The starting design is a 126-residue nanobody (VHH) that sits against the N-terminal region of its target, the cytotoxic translational repressor of a toxin-antitoxin stability system from the Patescibacteria group. All structures and outcomes here are computed, and none has been confirmed by experiment.

Target sequence: MLLTKGTERSFKRLPKKNQEKTKKQFELLLANYRHPSLRARKMPGANYFEARIDIHYRFTFSLVRKGILVLTIGPHDEGLGKK

Starting nanobody: QVQLQESGGGLVQPGGSLRLSCAASGFTFSDYAMYWVRQAPEKGLEWVSTIGALGSLIYYKDSVKGRFTVSRDNAKNTLYLQMNSLKPEDAAQYYCAKELIGLMVVGLPDLDLLYRGQGTQVTVSS

The predicted pose of the binder on its target:
Amino acid sequence: MLLTKGTERSFKRLPKKNQEKTKKQFELLLANYRHPSLRARKMPGANYFEARIDIHYRFTFSLVRKGILVLTIGPHDEGLGKK
Amino acid sequence: QVQLQESGGGLVQPGGSLRLSCAASGFTFSDYAMYWVRQAPEKGLEWVSTIGALGSLIYYKDSVKGRFTVSRDNAKNTLYLQMNSLKPEDAAQYYCAKELIGLMVVGLPDLDLLYRGQGTQVTVSS
Repeated sequence: MLLTKGTERSFKRLPKKNQEKTKKQFELLLANYRHPSLRARKMPGANYFEARIDIHYRFTFSLVRKGILVLTIGPHDEGLGKK
Repeated sequence: QVQLQESGGGLVQPGGSLRLSCAASGFTFSDYAMYWVRQAPEKGLEWVSTIGALGSLIYYKDSVKGRFTVSRDNAKNTLYLQMNSLKPEDAAQYYCAKELIGLMVVGLPDLDLLYRGQGTQVTVSS
């Protein structure tokens, strides 16, 4: 599983409670990206997935040659109007 | 030129503690995830720990969780590994490693894509 410094910055800005939830979700992602608790969903017309942290926070990831690349971490409503 | 200089190794008894340091120069230390890897005699390189560039994401090999603590001081360009409750199976040459590409690897990194220092020897004997 791969992250950028920018993605680590997004993680660091999360509330501590959500940081711990995100780390648990990353453990599930490493074991099986189809784990039901991730609620991973491939985005229509895109080459990435959205997965759940909790009711307020999501992360996105893509499957790449080197494994799984985490793209964004943040609030579910961040970037309203993006599809 | 990139330089990584490990120090703090030595001989300890089982259950003992050591703190390894890694002085980094020749690159912007705060931009890179860093790794601890080790090699025991007649064994391949083994990943031990990963710490993100910001020090906020940290991962350990299962067998060292709860005993080892990785940290970094980006102001001093220094990476640390605090090793507690050392076991004979922890004896190895320990290397500080830098990623070659600007991505943090969580899980098992490709050890061939890491730049390593010369290492420091940790010996655990009864």

Numbering runs sequentially along each chain and follows no antibody scheme. The binder's CDR2 lies against a target helix, where the backbone from Ala53 to Leu57 hydrogen-bonds to target Glu8 and the loop rests against target Lys5, Arg9, Phe11 and Lys12. In CDR1, Asp31 and the backbone of Ser30 engage target Lys5. CDR3 residues Leu103 to Val106 run alongside target Met1 to Thr4, joined by main-chain hydrogen bonds and nonpolar contact.

S56R+L103S ranks far worse than the starting design, which remains the current lead. Binder Ser56 hydrogen-bonds to target Glu8 beside Phe11 and Lys12, while binder Leu103 covers target Leu2 and Thr4. The variant cannot be placed reliably. Arginine may crowd the helix and serine may give up nonpolar contact, but their effects cannot be separated.

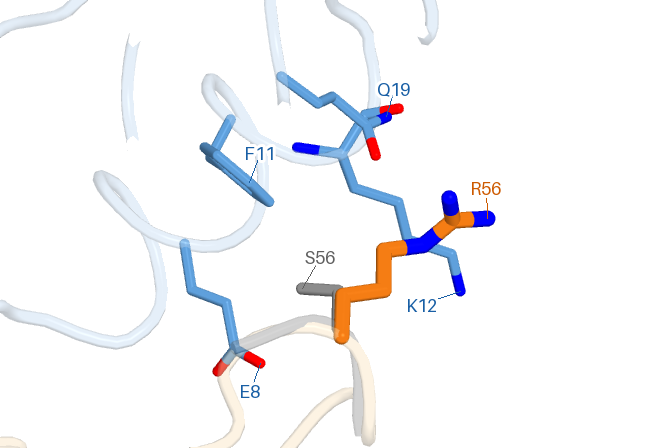
S56R laid onto the earlier design's pose, with the old side chain gray, the new one orange and target Glu8, Phe11, Lys12 and Gln19 blue. Only one of the repeated predictions is pictured each time, with dashes for its possible hydrogen bonds; only those that persist from model to model count as bonds in the text.

With L57Y+L103T, computed binding goes down. In the current lead, Leu57 lies against target Glu8 and Phe11, and Leu103 against target Leu2 and Thr4. The new pose is too uncertain to read, so either a poor fit for the larger tyrosine or reduced coverage by the shorter threonine could be responsible.

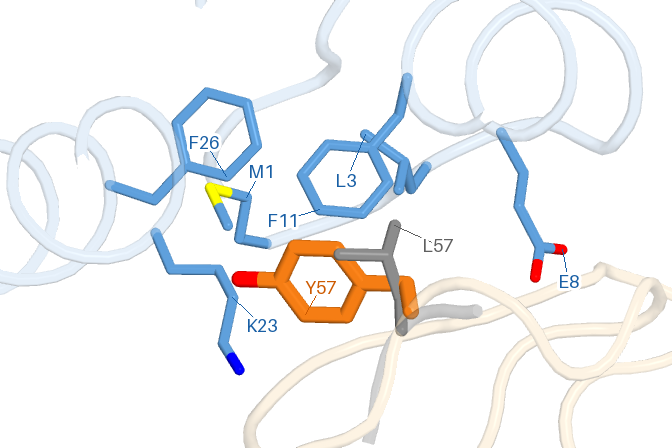
L57Y with target Met1, Leu3, Glu8, Phe11, Lys23 and Phe26.

I101D+P109D ranks better and becomes the current lead. Binder Ile101 only grazes target Lys66, and neither Pro109 nor the new aspartates hold a lasting contact with the target, so direct contacts do not explain the gain. Added negative charge may suit this lysine- and arginine-rich target, though neither substitution can be credited alone.

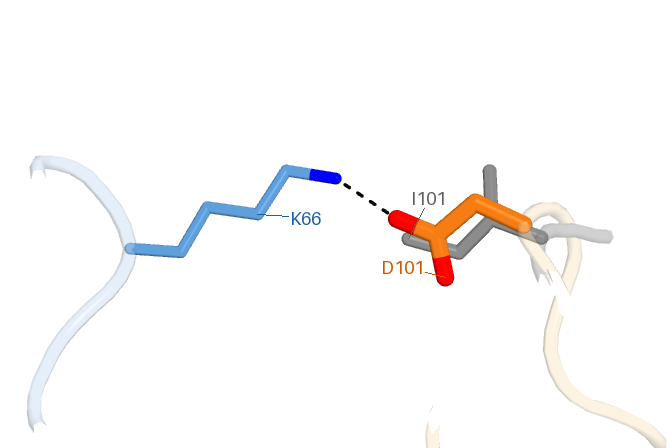
I101D with target Lys66.

Predicted affinity is lower for A53R+D101E. Arg53 retains alanine's contacts and adds packing and a salt bridge with target Glu8, while Glu101 reaches target Lys66 for a salt bridge that aspartate lacks. However, binder Ser30 and Leu54 lose their contacts with target Lys5, and binder Gly55 loses its backbone hydrogen bond to target Glu8. The new charge pairs may not make up for a disturbed fit along the helix.

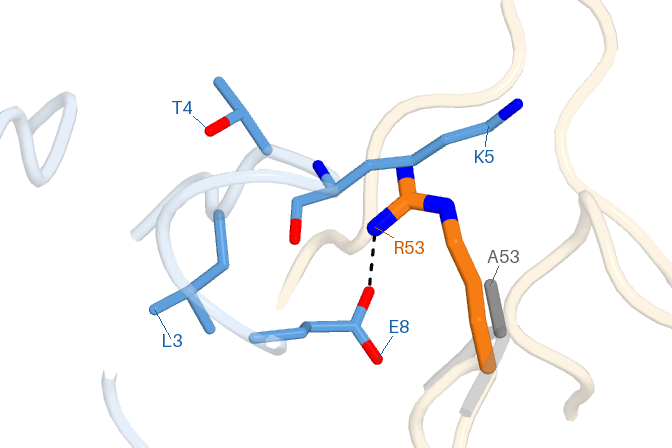
A53R with target Leu3, Thr4, Lys5 and Glu8.

V105K leaves computed binding about the same and is not carried forward. Lysine touches target Leu2 as valine does, plausibly through the nonpolar part of its side chain. Binder Ser30 and Leu54 again lose their contacts with target Lys5, which suggests that those losses alone need not be costly.

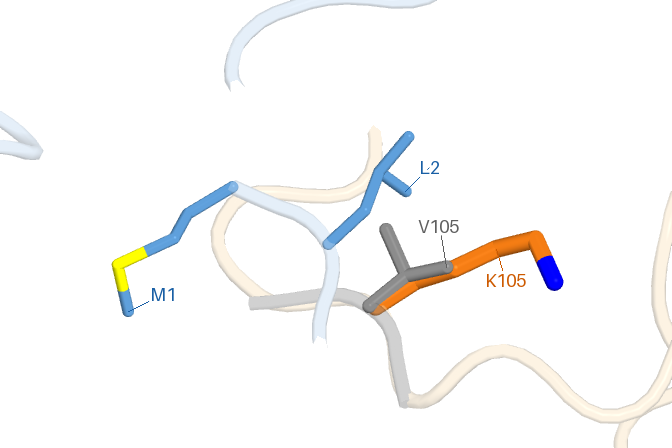
V105K with target Met1 and Leu2.

L54N is predicted to impair binding. Binder Leu54 lies across target Lys5, Glu8 and Arg9, and no dependable pose emerges with asparagine. These charged target residues have hydrocarbon stems, which probably suit leucine better than a polar amide.

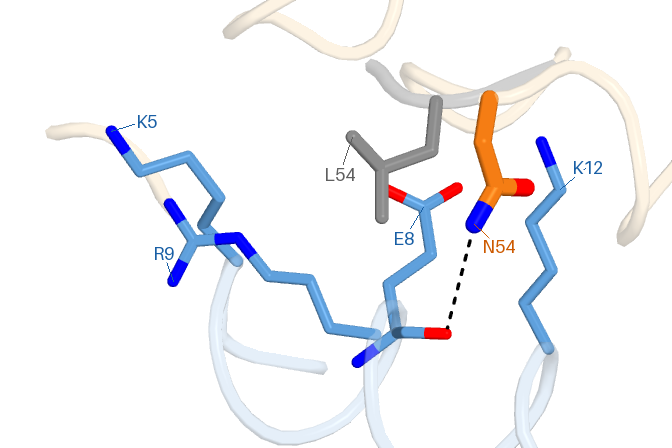
L54N with target Lys5, Glu8, Arg9 and Lys12.

Computed binding goes up with S56A, which joins the current lead. Alanine gives up the serine hydroxyl's hydrogen bond to target Glu8 but keeps the backbone one, and it now nestles against Glu8 as well as Phe11 and Lys12. A small nonpolar group seems to fit here, perhaps because the binder backbone already supplies the glutamate with hydrogen-bond partners.

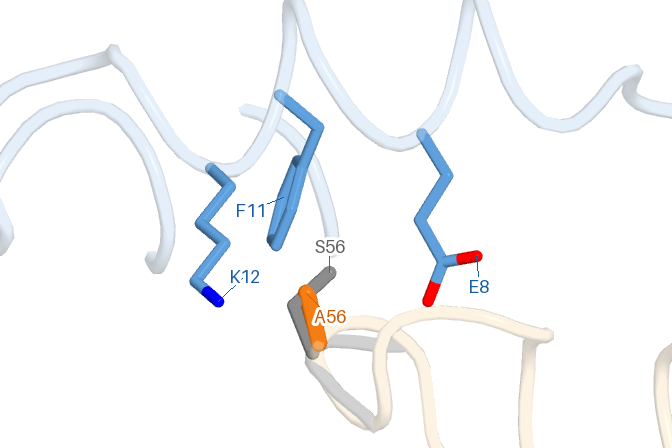
S56A with target Glu8, Phe11 and Lys12.

L54W ranks lower than the current lead. Tryptophan keeps leucine's contacts, extends to target Lys12 and hydrogen-bonds to the backbone of target Lys5, while binder Ser30 loses its bond to that lysine. The contacts do not clearly account for the drop. The bulky ring may simply fit the helix less comfortably, despite touching more of it.

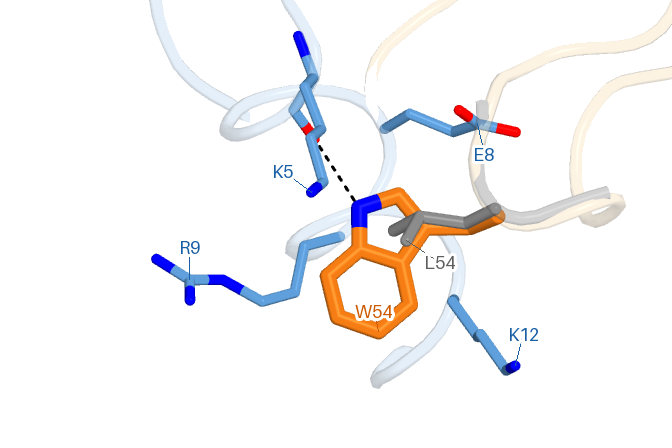
L54W with target Lys5, Glu8, Arg9 and Lys12.

S30T ranks about level with the current lead, so serine stays. Either residue hydrogen-bonds to target Lys5 through its backbone, which would explain why an extra methyl group matters little. Elsewhere, binder Leu103 recovers a contact with target Leu2 that is missing in the current lead, without evident benefit.

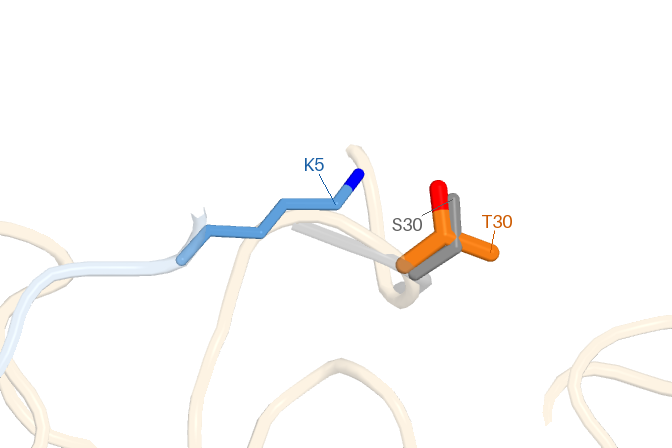
S30T with target Lys5.

For L103E, predicted affinity is lower. Binder Leu103 rests on target Thr4, whereas glutamate makes only glancing contact with target Leu2, Leu3 and Lys66. A carboxylate is costly to remove from water, and with no steady salt bridge to compensate, it is probably a poor replacement for leucine.

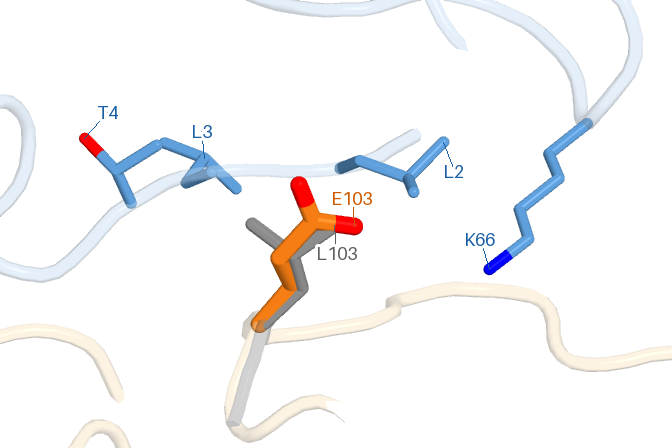
L103E with target Leu2, Leu3, Thr4 and Lys66.

L54N+L57K sends computed binding sharply down. The original leucines together cover target Lys5, Glu8, Arg9 and Phe11, and the variant has no trustworthy placement. Since L54N alone gives a milder drop in an earlier lead, a charged lysine beside target Phe11 may add to the damage, although the two backgrounds differ.

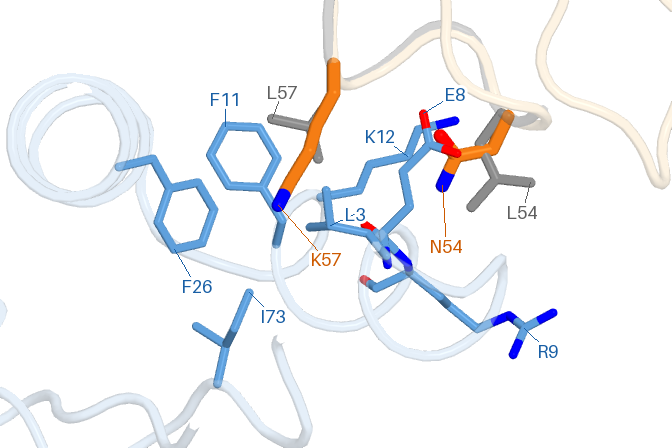
L54N+L57K laid onto the earlier design's pose, with target Leu3, Glu8, Arg9, Phe11, Lys12, Phe26 and Ile73.

G107K is predicted to improve binding and is carried forward. Binder Gly107 has no persistent target contact, but lysine forms a salt bridge with target Glu27 and leans on target Leu30. Its charged tip and hydrocarbon stem appear well matched to these neighbouring acidic and nonpolar residues. Elsewhere in CDR3, Leu103 regains target Leu2, while Met104 stops packing against target Leu3.

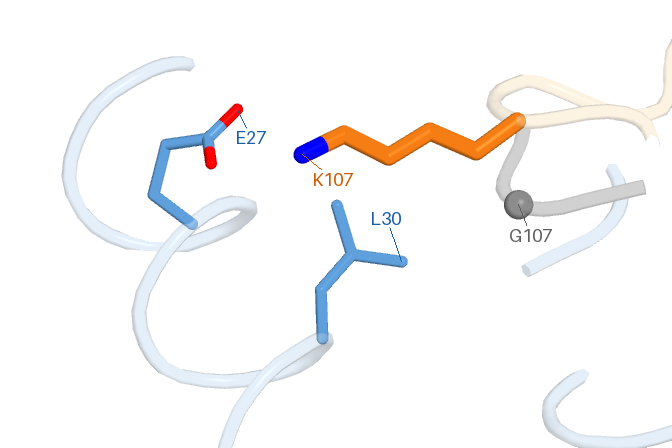
G107K with target Glu27 and Leu30.

The design with M104L ranks worse. Leucine preserves methionine's main-chain hydrogen bond with target Leu3 and adds packing there, and binder Glu99 gains a salt bridge to target Lys66. The salt bridge between binder Lys107 and target Glu27 disappears, however. The substitution may shift CDR3 in a way that costs more than the new contacts return.

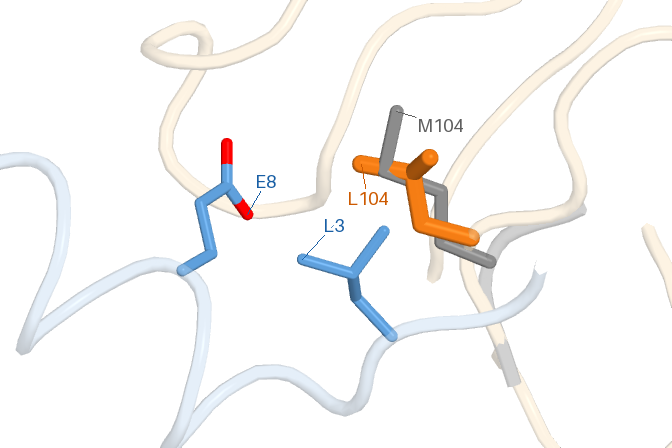
M104L with target Leu3 and Glu8.

D31K lowers predicted affinity. Binder Asp31 forms a salt bridge with target Lys5, which the replacement lysine scarcely contacts. The likely cause is the charge reversal, which removes an attraction and brings like charges near each other.

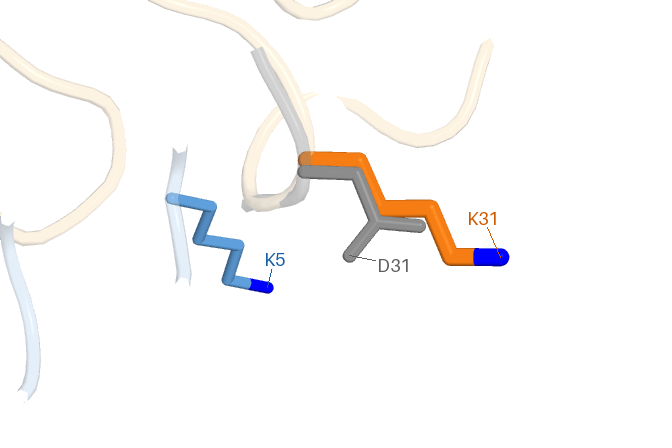
D31K with target Lys5.

Y59L ranks far lower than the current lead. Binder Tyr59 only brushes target Met1, Phe26 and Glu27, while leucine settles against target Lys23. Target Glu27 switches its salt bridge from binder Lys107 to binder Lys65, and binder Leu103 leaves target Thr4. Binder Leu57 and Met104 gain contact with target Phe26 and Leu3, respectively. Such widespread change suggests that tyrosine helps set the binder's orientation despite its light contact.

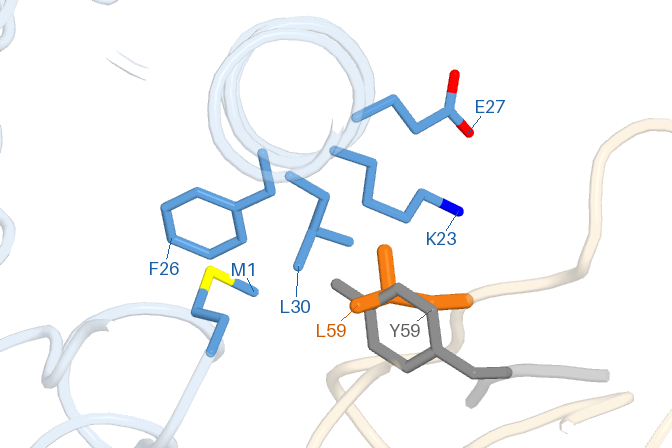
Y59L with target Met1, Lys23, Phe26, Glu27 and Leu30.

With A56Y, computed binding goes down. Tyrosine keeps alanine's backbone hydrogen bond and meets the same target residues, Glu8, Phe11 and Lys12. In CDR3, Met104 gains packing with target Leu3 and Leu103 loses target Thr4. The ring finds no new partner, and making room for it may displace the binder.

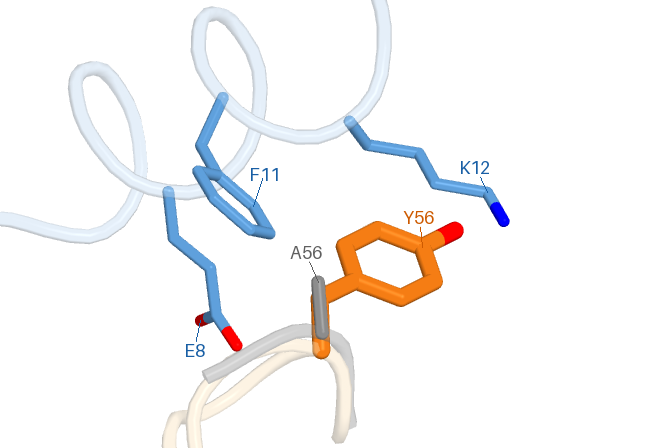
A56Y with target Glu8, Phe11 and Lys12.

The best design overall carries S56A+I101D+G107K+P109D. It ranks far better than the starting design, and its interface is predicted with moderate confidence.

Final nanobody: QVQLQESGGGLVQPGGSLRLSCAASGFTFSDYAMYWVRQAPEKGLEWVSTIGALGALIYYKDSVKGRFTVSRDNAKNTLYLQMNSLKPEDAAQYYCAKELDGLMVVKLDDLDLLYRGQGTQVTVSS

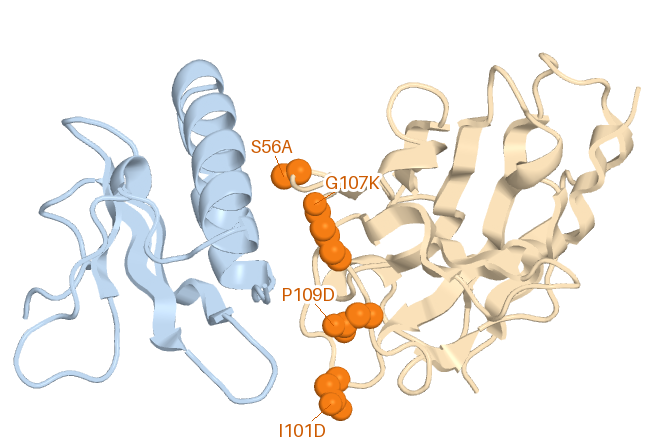
The whole final complex, with the target pale blue, the binder pale orange and the side chains that differ from the start as orange spheres.

The predictions favor a binder whose CDR2 backbone, from position 53 to 57, hydrogen-bonds to target Glu8, with small side chains at 53 and 56 and leucines at 54 and 57. The evidence is firmest at 54 and 56, since 53 and 57 change only alongside other positions. They also favor an acidic residue at binder position 31 for target Lys5, lysine at 107 for target Glu27 and Leu30, and tyrosine at 59. In CDR3, the preferred arrangement keeps Leu103 over target Leu2 and Thr4, with Met104 and Val106 paired to the target backbone. Aspartates at 101 and 109 are favored when introduced together, while threonine at 30 and lysine at 105 are tolerated.

On the same predictions, a binder should avoid bulk at 56, asparagine or tryptophan at 54, positive charge at 31, glutamate at 103, and leucine at 59 or 104. Extra contacts are not enough to raise predicted affinity, particularly when they come with a disturbed fit around target Glu8 or the loss of the salt bridge from binder Lys107 to target Glu27.